Substitutions in a minibinder against an antirestriction protein

Our target was a plasmid-related antirestriction protein from Gammaproteobacteria: MVIFTTMGQFCDDYLGGYWEYCTLSNGGAFIYPDLPQETLTLFNPHNGNEANVSCEAAGIAVCLMMYSLWSFQTESDILVDRFYQLHDYAAQHPERSAIFHLID

We started from this 94-residue minibinder: QARRRARREEFREFQRERLIRQGRFLLRRLVRNPPRTEAALRRQLRLIAETYRRLGVDAEGFVDIVLDAVAGNPRLRRRVQRILESDPDVLAEQ

In silico complex, binder last:
Amino acid sequence: MVIFTTMGQFCDDYLGGYWEYCTLSNGGAFIYPDLPQETLTLFNPHNGNEANVSCEAAGIAVCLMMYSLWSFQTESDILVDRFYQLHDYAAQHPERSAIFHLID
Amino acid sequence: QARRRARREEFREFQRERLIRQGRFLLRRLVRNPPRTEAALRRQLRLIAETYRRLGVDAEGFVDIVLDAVAGNPRLRRRVQRILESDPDVLAEQ
Repeated sequence: MVIFTTMGQFCDDYLGGYWEYCTLSNGGAFIYPDLPQETLTLFNPHNGNEANVSCEAAGIAVCLMMYSLWSFQTESDILVDRFYQLHDYAAQHPERSAIFHLID
Repeated sequence: QARRRARREEFREFQRERLIRQGRFLLRRLVRNPPRTEAALRRQLRLIAETYRRLGVDAEGFVDIVLDAVAGNPRLRRRVQRILESDPDVLAEQ
């Protein structure tokens, strides 16, 4: 699964596990890892940015990157919509600064 | 509907610009902090190749870009050239 591979690329401590599926009132969705750690250290190898985030914020960041890269490559209008739906949610998130730093 | 179409077009332009920045960052990092092992160099080259593939650059264009970026470091250039010539999997779509 592309998202698990992407998570492993961004988080050295990620060893697998269960993921929670979240739907948003604006029609968007994301998943995040259900891990015991209160925070995870994520590093984006594409831009060199690092942040400490909750599991939920890690999922948001990974899903934003997955939506953006896949939608651009496939020219998928649906994936662009999913990106903006999640982006709008992330913009109101308490960890928004870390999330947007990671995906810059 | 028109707003959604305009937003999608803006998104694609923004993401293209972001991928260009990522490619430049990765090439700069390759030059400034070359991987010490061949395995690490292969991984970094795959990351760079993937980035330029998403920008629509074919394999020959990517090879030209990378070899030009490392031209100022002859030892690194030879390492990169050897990998690109001997391991087509670095250029392969994942």

Every structure and binding outcome here was a prediction from modeled complexes, and none was measured.

The binder's first helix lay across a hydrophobic target patch formed by Phe72, Val80, Phe83 and Tyr84. On one side sat the target's acidic Glu75, Asp77 and Asp81, and on the other its terminal Asp104 and the stretch from Pro45 to Gly48. The binder's second helix also reached the site. Each candidate was made from the best design so far, which we'll call the working design.

1. We began with R18M/R54L. Binder Arg18 had hydrogen-bonded to target Ser68 and the Ile103 backbone and touched Asp104, while Arg54, on the second helix, rested on target Leu69. When the pair was introduced, predicted binding declined. No reliable complex emerged. Losing Arg18's hydrogen bonds may have mattered, but the two effects could not be separated.

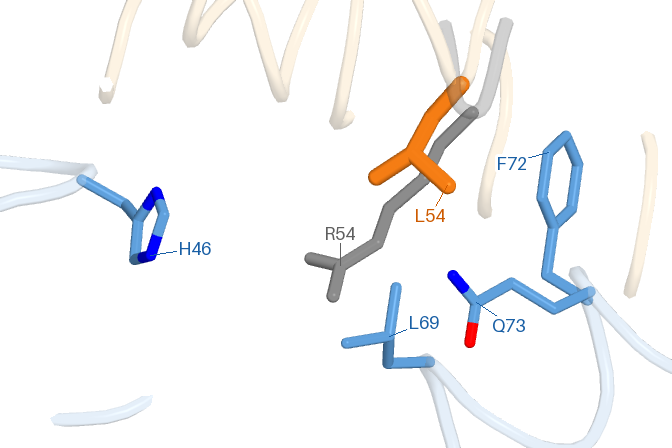
R54L is shown near target His46, Leu69, Phe72 and Gln73, with the old side chain gray, the new one orange and target residues blue. In every panel, a dashed line is a polar contact in that particular model; the text follows the consensus of the predictions, so the two can differ.

2. R18Q/F25R changed Arg18 along with Phe25, which lay against target His46, Asn47 and Gly48. Relative to the working design, this candidate was predicted to bind worse. Its placement was uncertain, but glutamine may have lacked arginine's reach, and arginine may have been a poor substitute for an aromatic ring.

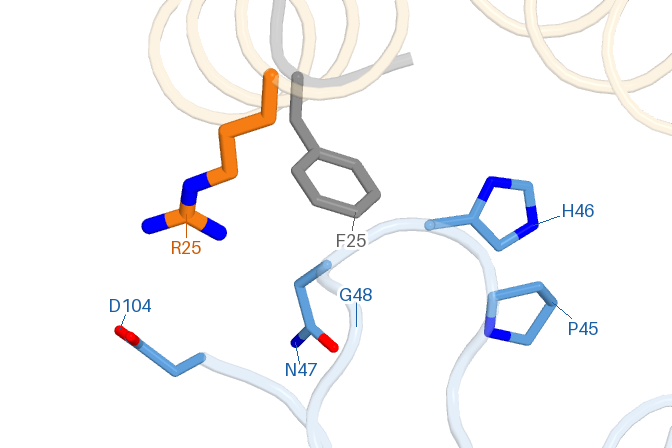
F25R is shown beside target His46, Asn47 and Gly48.

3. R12E/F25R replaced the same ring and reversed the charge of Arg12, the salt-bridge partner of target Asp77. With these swapped in, the binder came out weaker in the prediction. It found no dependable position, and either repulsion from the target's acids or loss of the ring could have contributed.

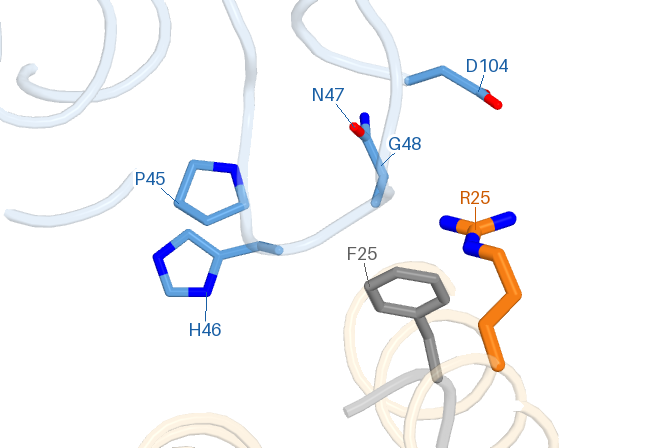
F25R is shown with target Pro45 through Gly48 and Asp104.

4. Next came R8E/E93L. Binder Arg8 had formed salt bridges with target Asp77 and Asp81 and touched Val80, whereas Glu93, in a binder loop, had no lasting contact. Our model estimated that the pair diminished binding. The contacts were unresolved, though placing a glutamate beside two aspartates seemed the likelier cause.

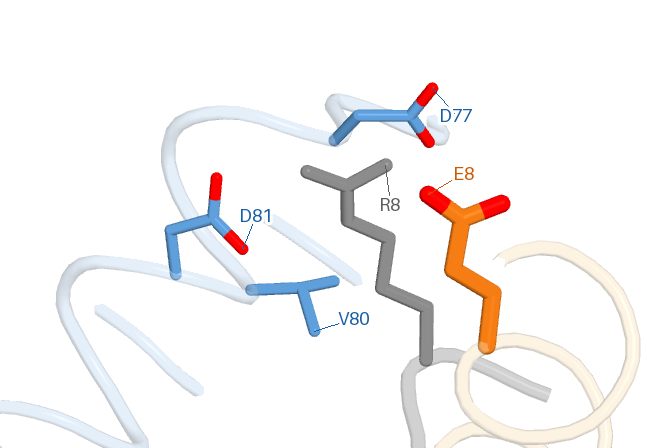
R8E is shown with target Asp77, Val80 and Asp81.

5. F11A replaced a ring nestled among target Ser68, Ser71, Val80, Phe83 and Tyr84. When it entered the working design, computed binding declined. No clear binding arrangement remained, presumably because alanine's methyl group covered too little of this hydrophobic patch.

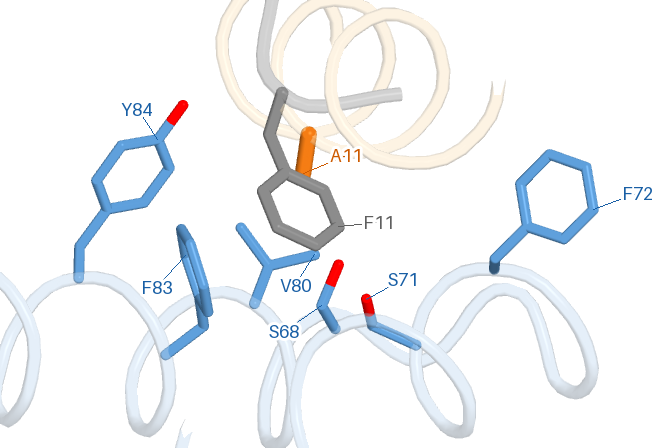
F11A is shown among target Ser68, Ser71, Val80, Phe83 and Tyr84.

6. F11I/R12D put isoleucine in that patch and aspartate where Arg12 had paired with target Asp77. Compared with the working design, it was expected to bind worse. The complex could not be modeled with confidence. An acid facing target acids was a plausible cause, although isoleucine's share was unknown.

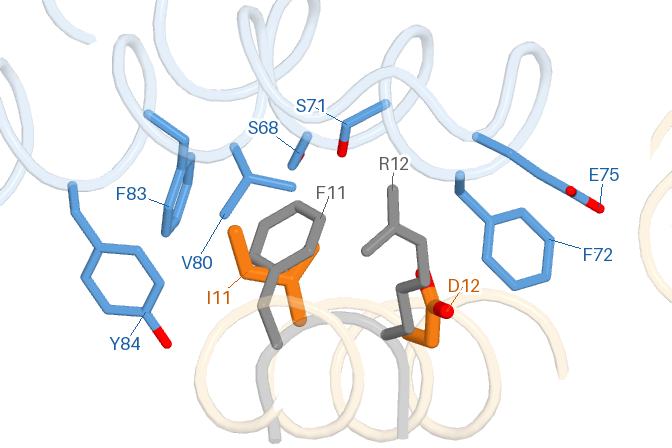
F11I/R12D is shown near target Phe72, Glu75, Val80 and Phe83.

7. L26M altered a first-helix leucine that only grazed target Pro45 and His46. With methionine swapped in, we had a stronger predicted binder, and it became the working design. Met26 settled against His46, perhaps helped by its longer, flexible chain. Binder Arg12 and Gln22 gained hydrogen bonds to the target backbone at Phe72 and Asp104, respectively, while Arg7 and Arg8 lost salt bridges to target Asp88 and Asp81.

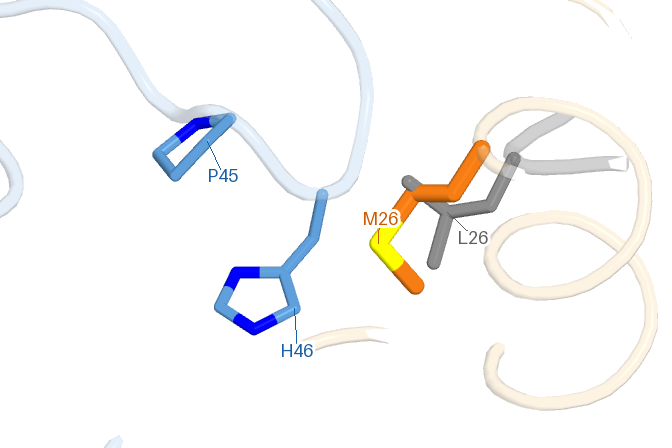
L26M is shown beside target Pro45 and His46.

8. Then came Q15H/L47K. Binder Gln15 had hydrogen-bonded to target Ser68 and leaned on Phe72, and Leu47, on the second helix, covered target Pro45. Our model estimated that the pair greatly diminished binding. It offered no trustworthy geometry, but a charge against proline or a disturbed bond to Ser68 could have been costly.

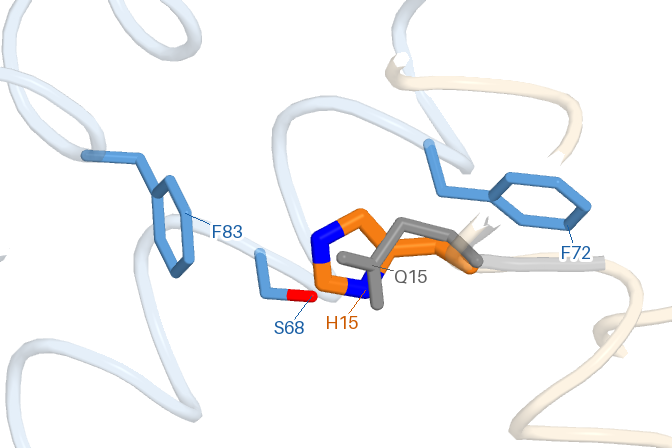
Q15H is shown with target Ser68, Phe72 and Phe83.

9. Q15W/E93N changed the same glutamine and the noncontacting Glu93. When these were introduced, predicted binding held roughly steady, so the working design stayed. Trp15 hydrogen-bonded to target Ser68 and touched Met65, Phe72 and Phe83, but binder Arg18 lost its own bond to Ser68. Gains and losses may have canceled.

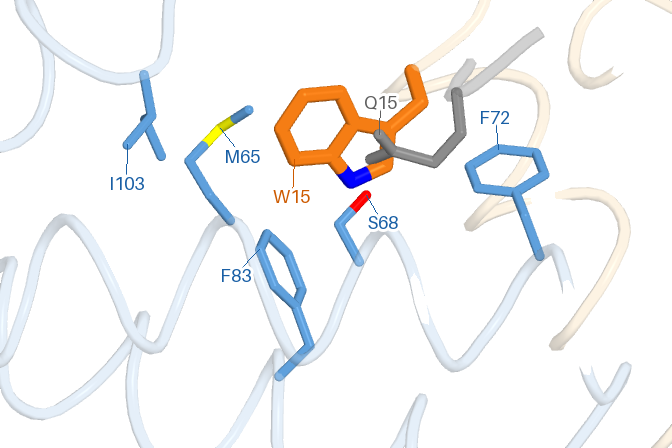
Q15W is shown among target Met65, Ser68, Phe72 and Phe83.

10. R12W/R54Q replaced two arginines. Arg12 had touched target Phe72 and Glu75, bonding to the Phe72 backbone, and Arg54 had touched target Leu69 and Gln73. Relative to the working design, predicted binding was about the same, and neither substitution was kept. Trp12 lay against target Ser71, Phe72 and Glu75, and Gln54 retained the Leu69 contact, suggesting that neither positive charge was essential.

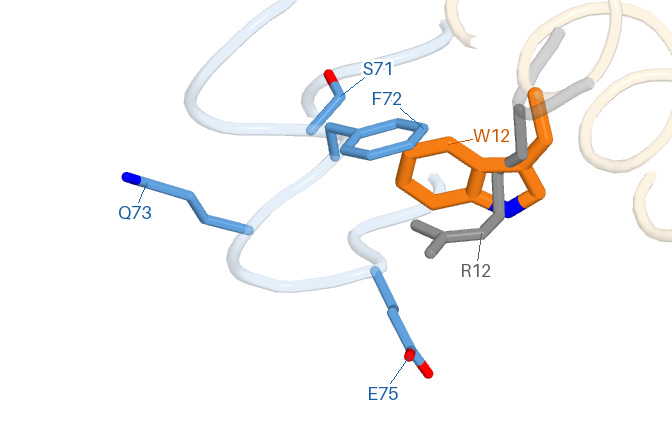
R12W is shown beside target Ser71, Phe72, Gln73 and Glu75.

11. F11I/R18Q changed both the ring in the hydrophobic patch and the arginine bonded to target Ser68 and Ile103. Swapping these in left a far weaker predicted binder, with no well-defined placement. Every Arg18 replacement so far had accompanied a decline, which pointed toward that position without isolating it.

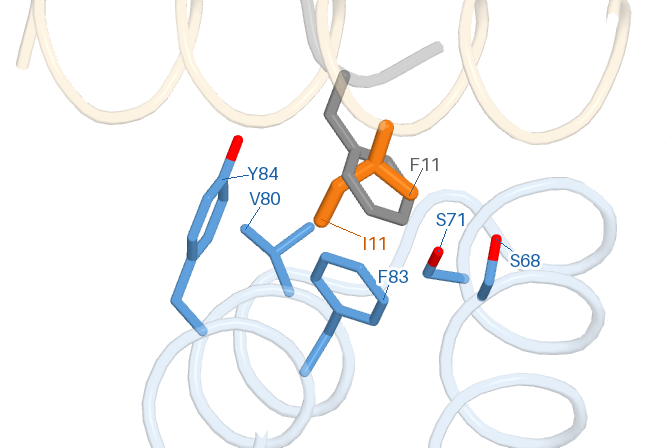
F11I is shown among target Ser68, Ser71, Val80, Phe83 and Tyr84.

12. R18Y/L47I replaced that same arginine and the leucine on target Pro45. Our model estimated that binding fell sharply. The new contacts could not be assigned. Tyrosine probably could not reproduce arginine's hydrogen bonds or its attraction to target Asp104, though isoleucine's different branching might also have hurt.

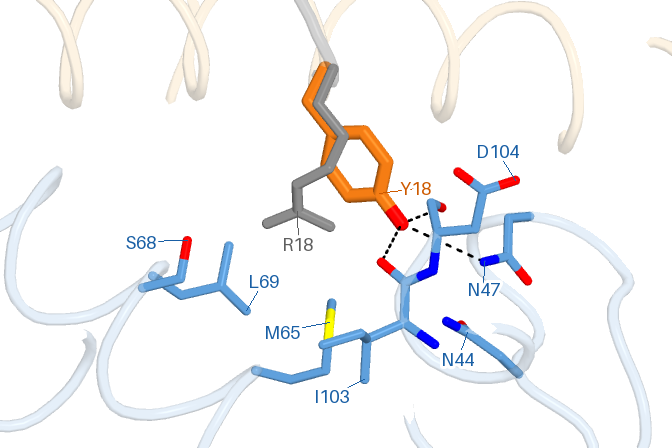
R18Y is shown near target Ser68, Ile103 and Asp104.

13. F25Y/R54L changed the ring lying along target His46 to Gly48 and the arginine on target Leu69 and Gln73. When the pair was introduced, predicted binding improved, and both were carried forward. Tyr25 kept the ring's partners, while Leu54 touched only Gln73. These contacts did not explain the gain.

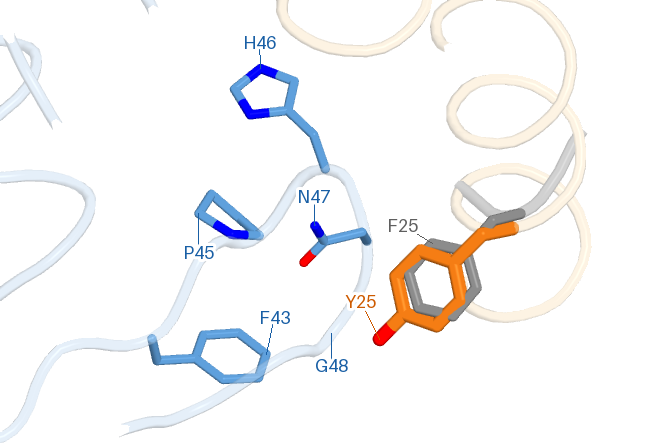
F25Y is shown beside target His46, Asn47 and Gly48.

14. F11I/R12E replaced Phe11, still in the hydrophobic patch, and Arg12, now bonded to target Phe72 and salt-bridged to Glu75. With these swapped in, the modeled binder ended up far weaker. Ile11 touched only target Ser68 and Phe83, and Glu12 sat close to target Glu75. Repulsion between those acids may have loosened the neighboring packing.

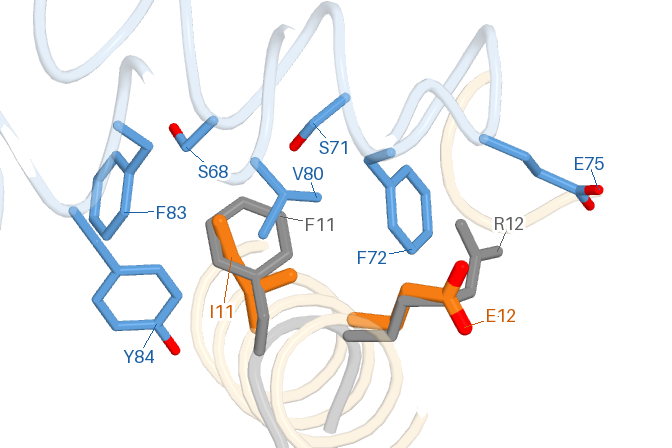
F11I/R12E is shown with target Ser68, Phe72, Glu75 and Phe83.

15. F14E/R29A involved two first-helix residues: Phe14 had no persistent contact, and Arg29 merely brushed target Phe43 and Pro45. Our model estimated that the pair boosted binding, and both joined the working design. Neither new residue held a contact, so the effect was presumably indirect. Binder Arg8 and Arg12 regained salt bridges to target Asp81 and Asp77, respectively, although Arg12 left Phe72.

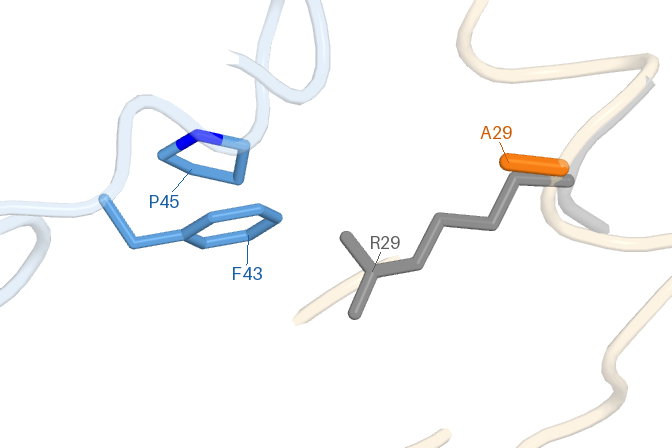
R29A is shown near target Phe43 and Pro45.

16. Now consider F11I/R12V. Phe11 had been touching target Ser68, Val80, Phe83 and Tyr84, with Arg12 paired to target Asp77. Relative to the working design, this candidate was predicted to bind better, and it took over. Ile11 fitted against target Ser68, Ser71, Val80 and Phe83, and Val12 against Phe72, while binder Arg4 replaced Arg8 as Asp81's partner. This suggested that the earlier Ile11 candidates had suffered from their companion substitutions, although the background had also changed.

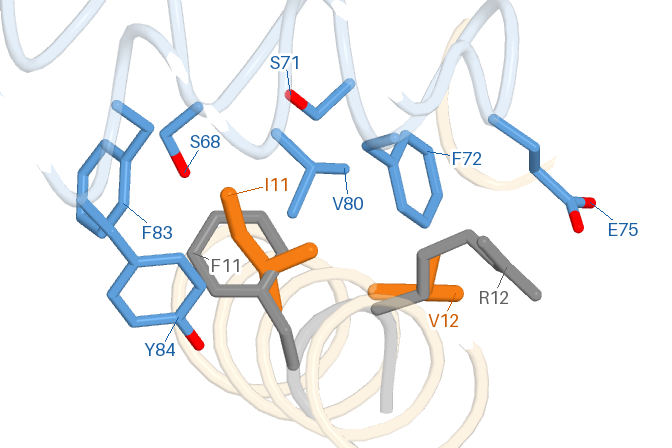
F11I/R12V is shown among target Ser68, Ser71, Phe72, Val80 and Phe83.

17. Y25R/I83V replaced the tyrosine on target His46, Asn47 and Gly48, plus a fourth-helix isoleucine with no stable target contact. When these were introduced, predicted binding declined steeply. No convincing complex formed. Every candidate carrying Arg25 had fared worse, so losing the ring was the likelier cause, though it was never tested alone.

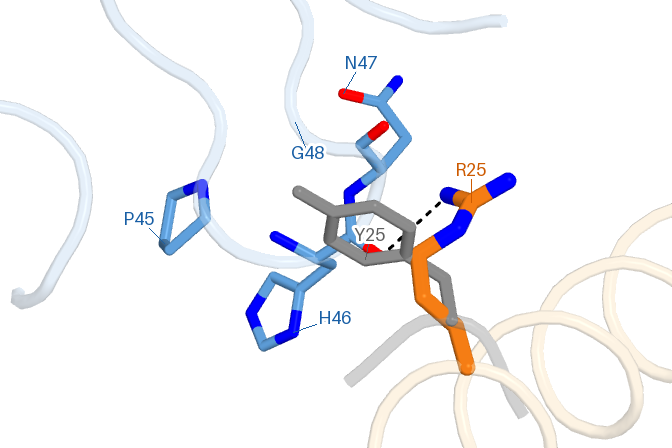
Y25R is shown beside target Pro45, His46, Asn47 and Gly48.

The best design carried F11I/R12V/F14E/F25Y/L26M/R29A/R54L and was predicted to bind far better than the start: QARRRARREEIVEEQRERLIRQGRYMLRALVRNPPRTEAALRRQLRLIAETYRLLGVDAEGFVDIVLDAVAGNPRLRRRVQRILESDPDVLAEQ

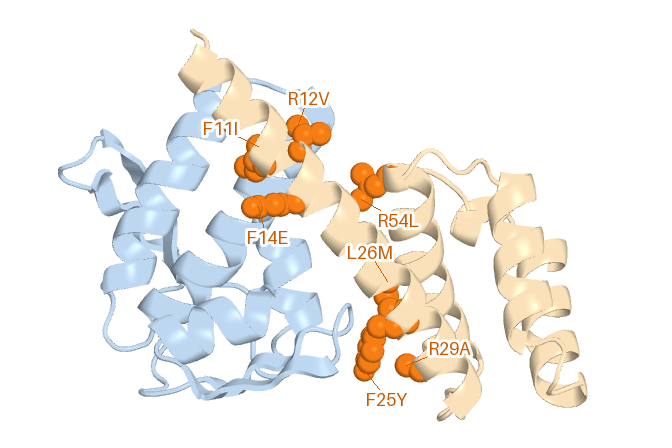
The final complex is shown with the target pale blue, the binder pale orange and the substituted side chains as orange spheres.

So what did this target want? The predictions favored a helix with a hydrophobic center: phenylalanine or isoleucine at binder position 11 against target Val80 and Phe83, with the isoleucine doing well alongside Val12. That valine shared target Phe72 with binder Leu19, while a hydrogen-bonding side chain at position 15 met target Ser68. They also favored an aromatic ring at position 25 and methionine at 26 against target His46, with second-helix Leu47 on target Pro45 and Leu54 on target Leu69 and Gln73.

Around that center, the favored design placed Arg4 and Arg8 toward target Asp77 and Asp81, and Arg18 and Arg21 toward target Ile103 and Asp104. The predictions argued against alanine at binder position 11 and, on evidence from paired substitutions, against acids at 8 or 12, arginine at 25, and replacing Arg18.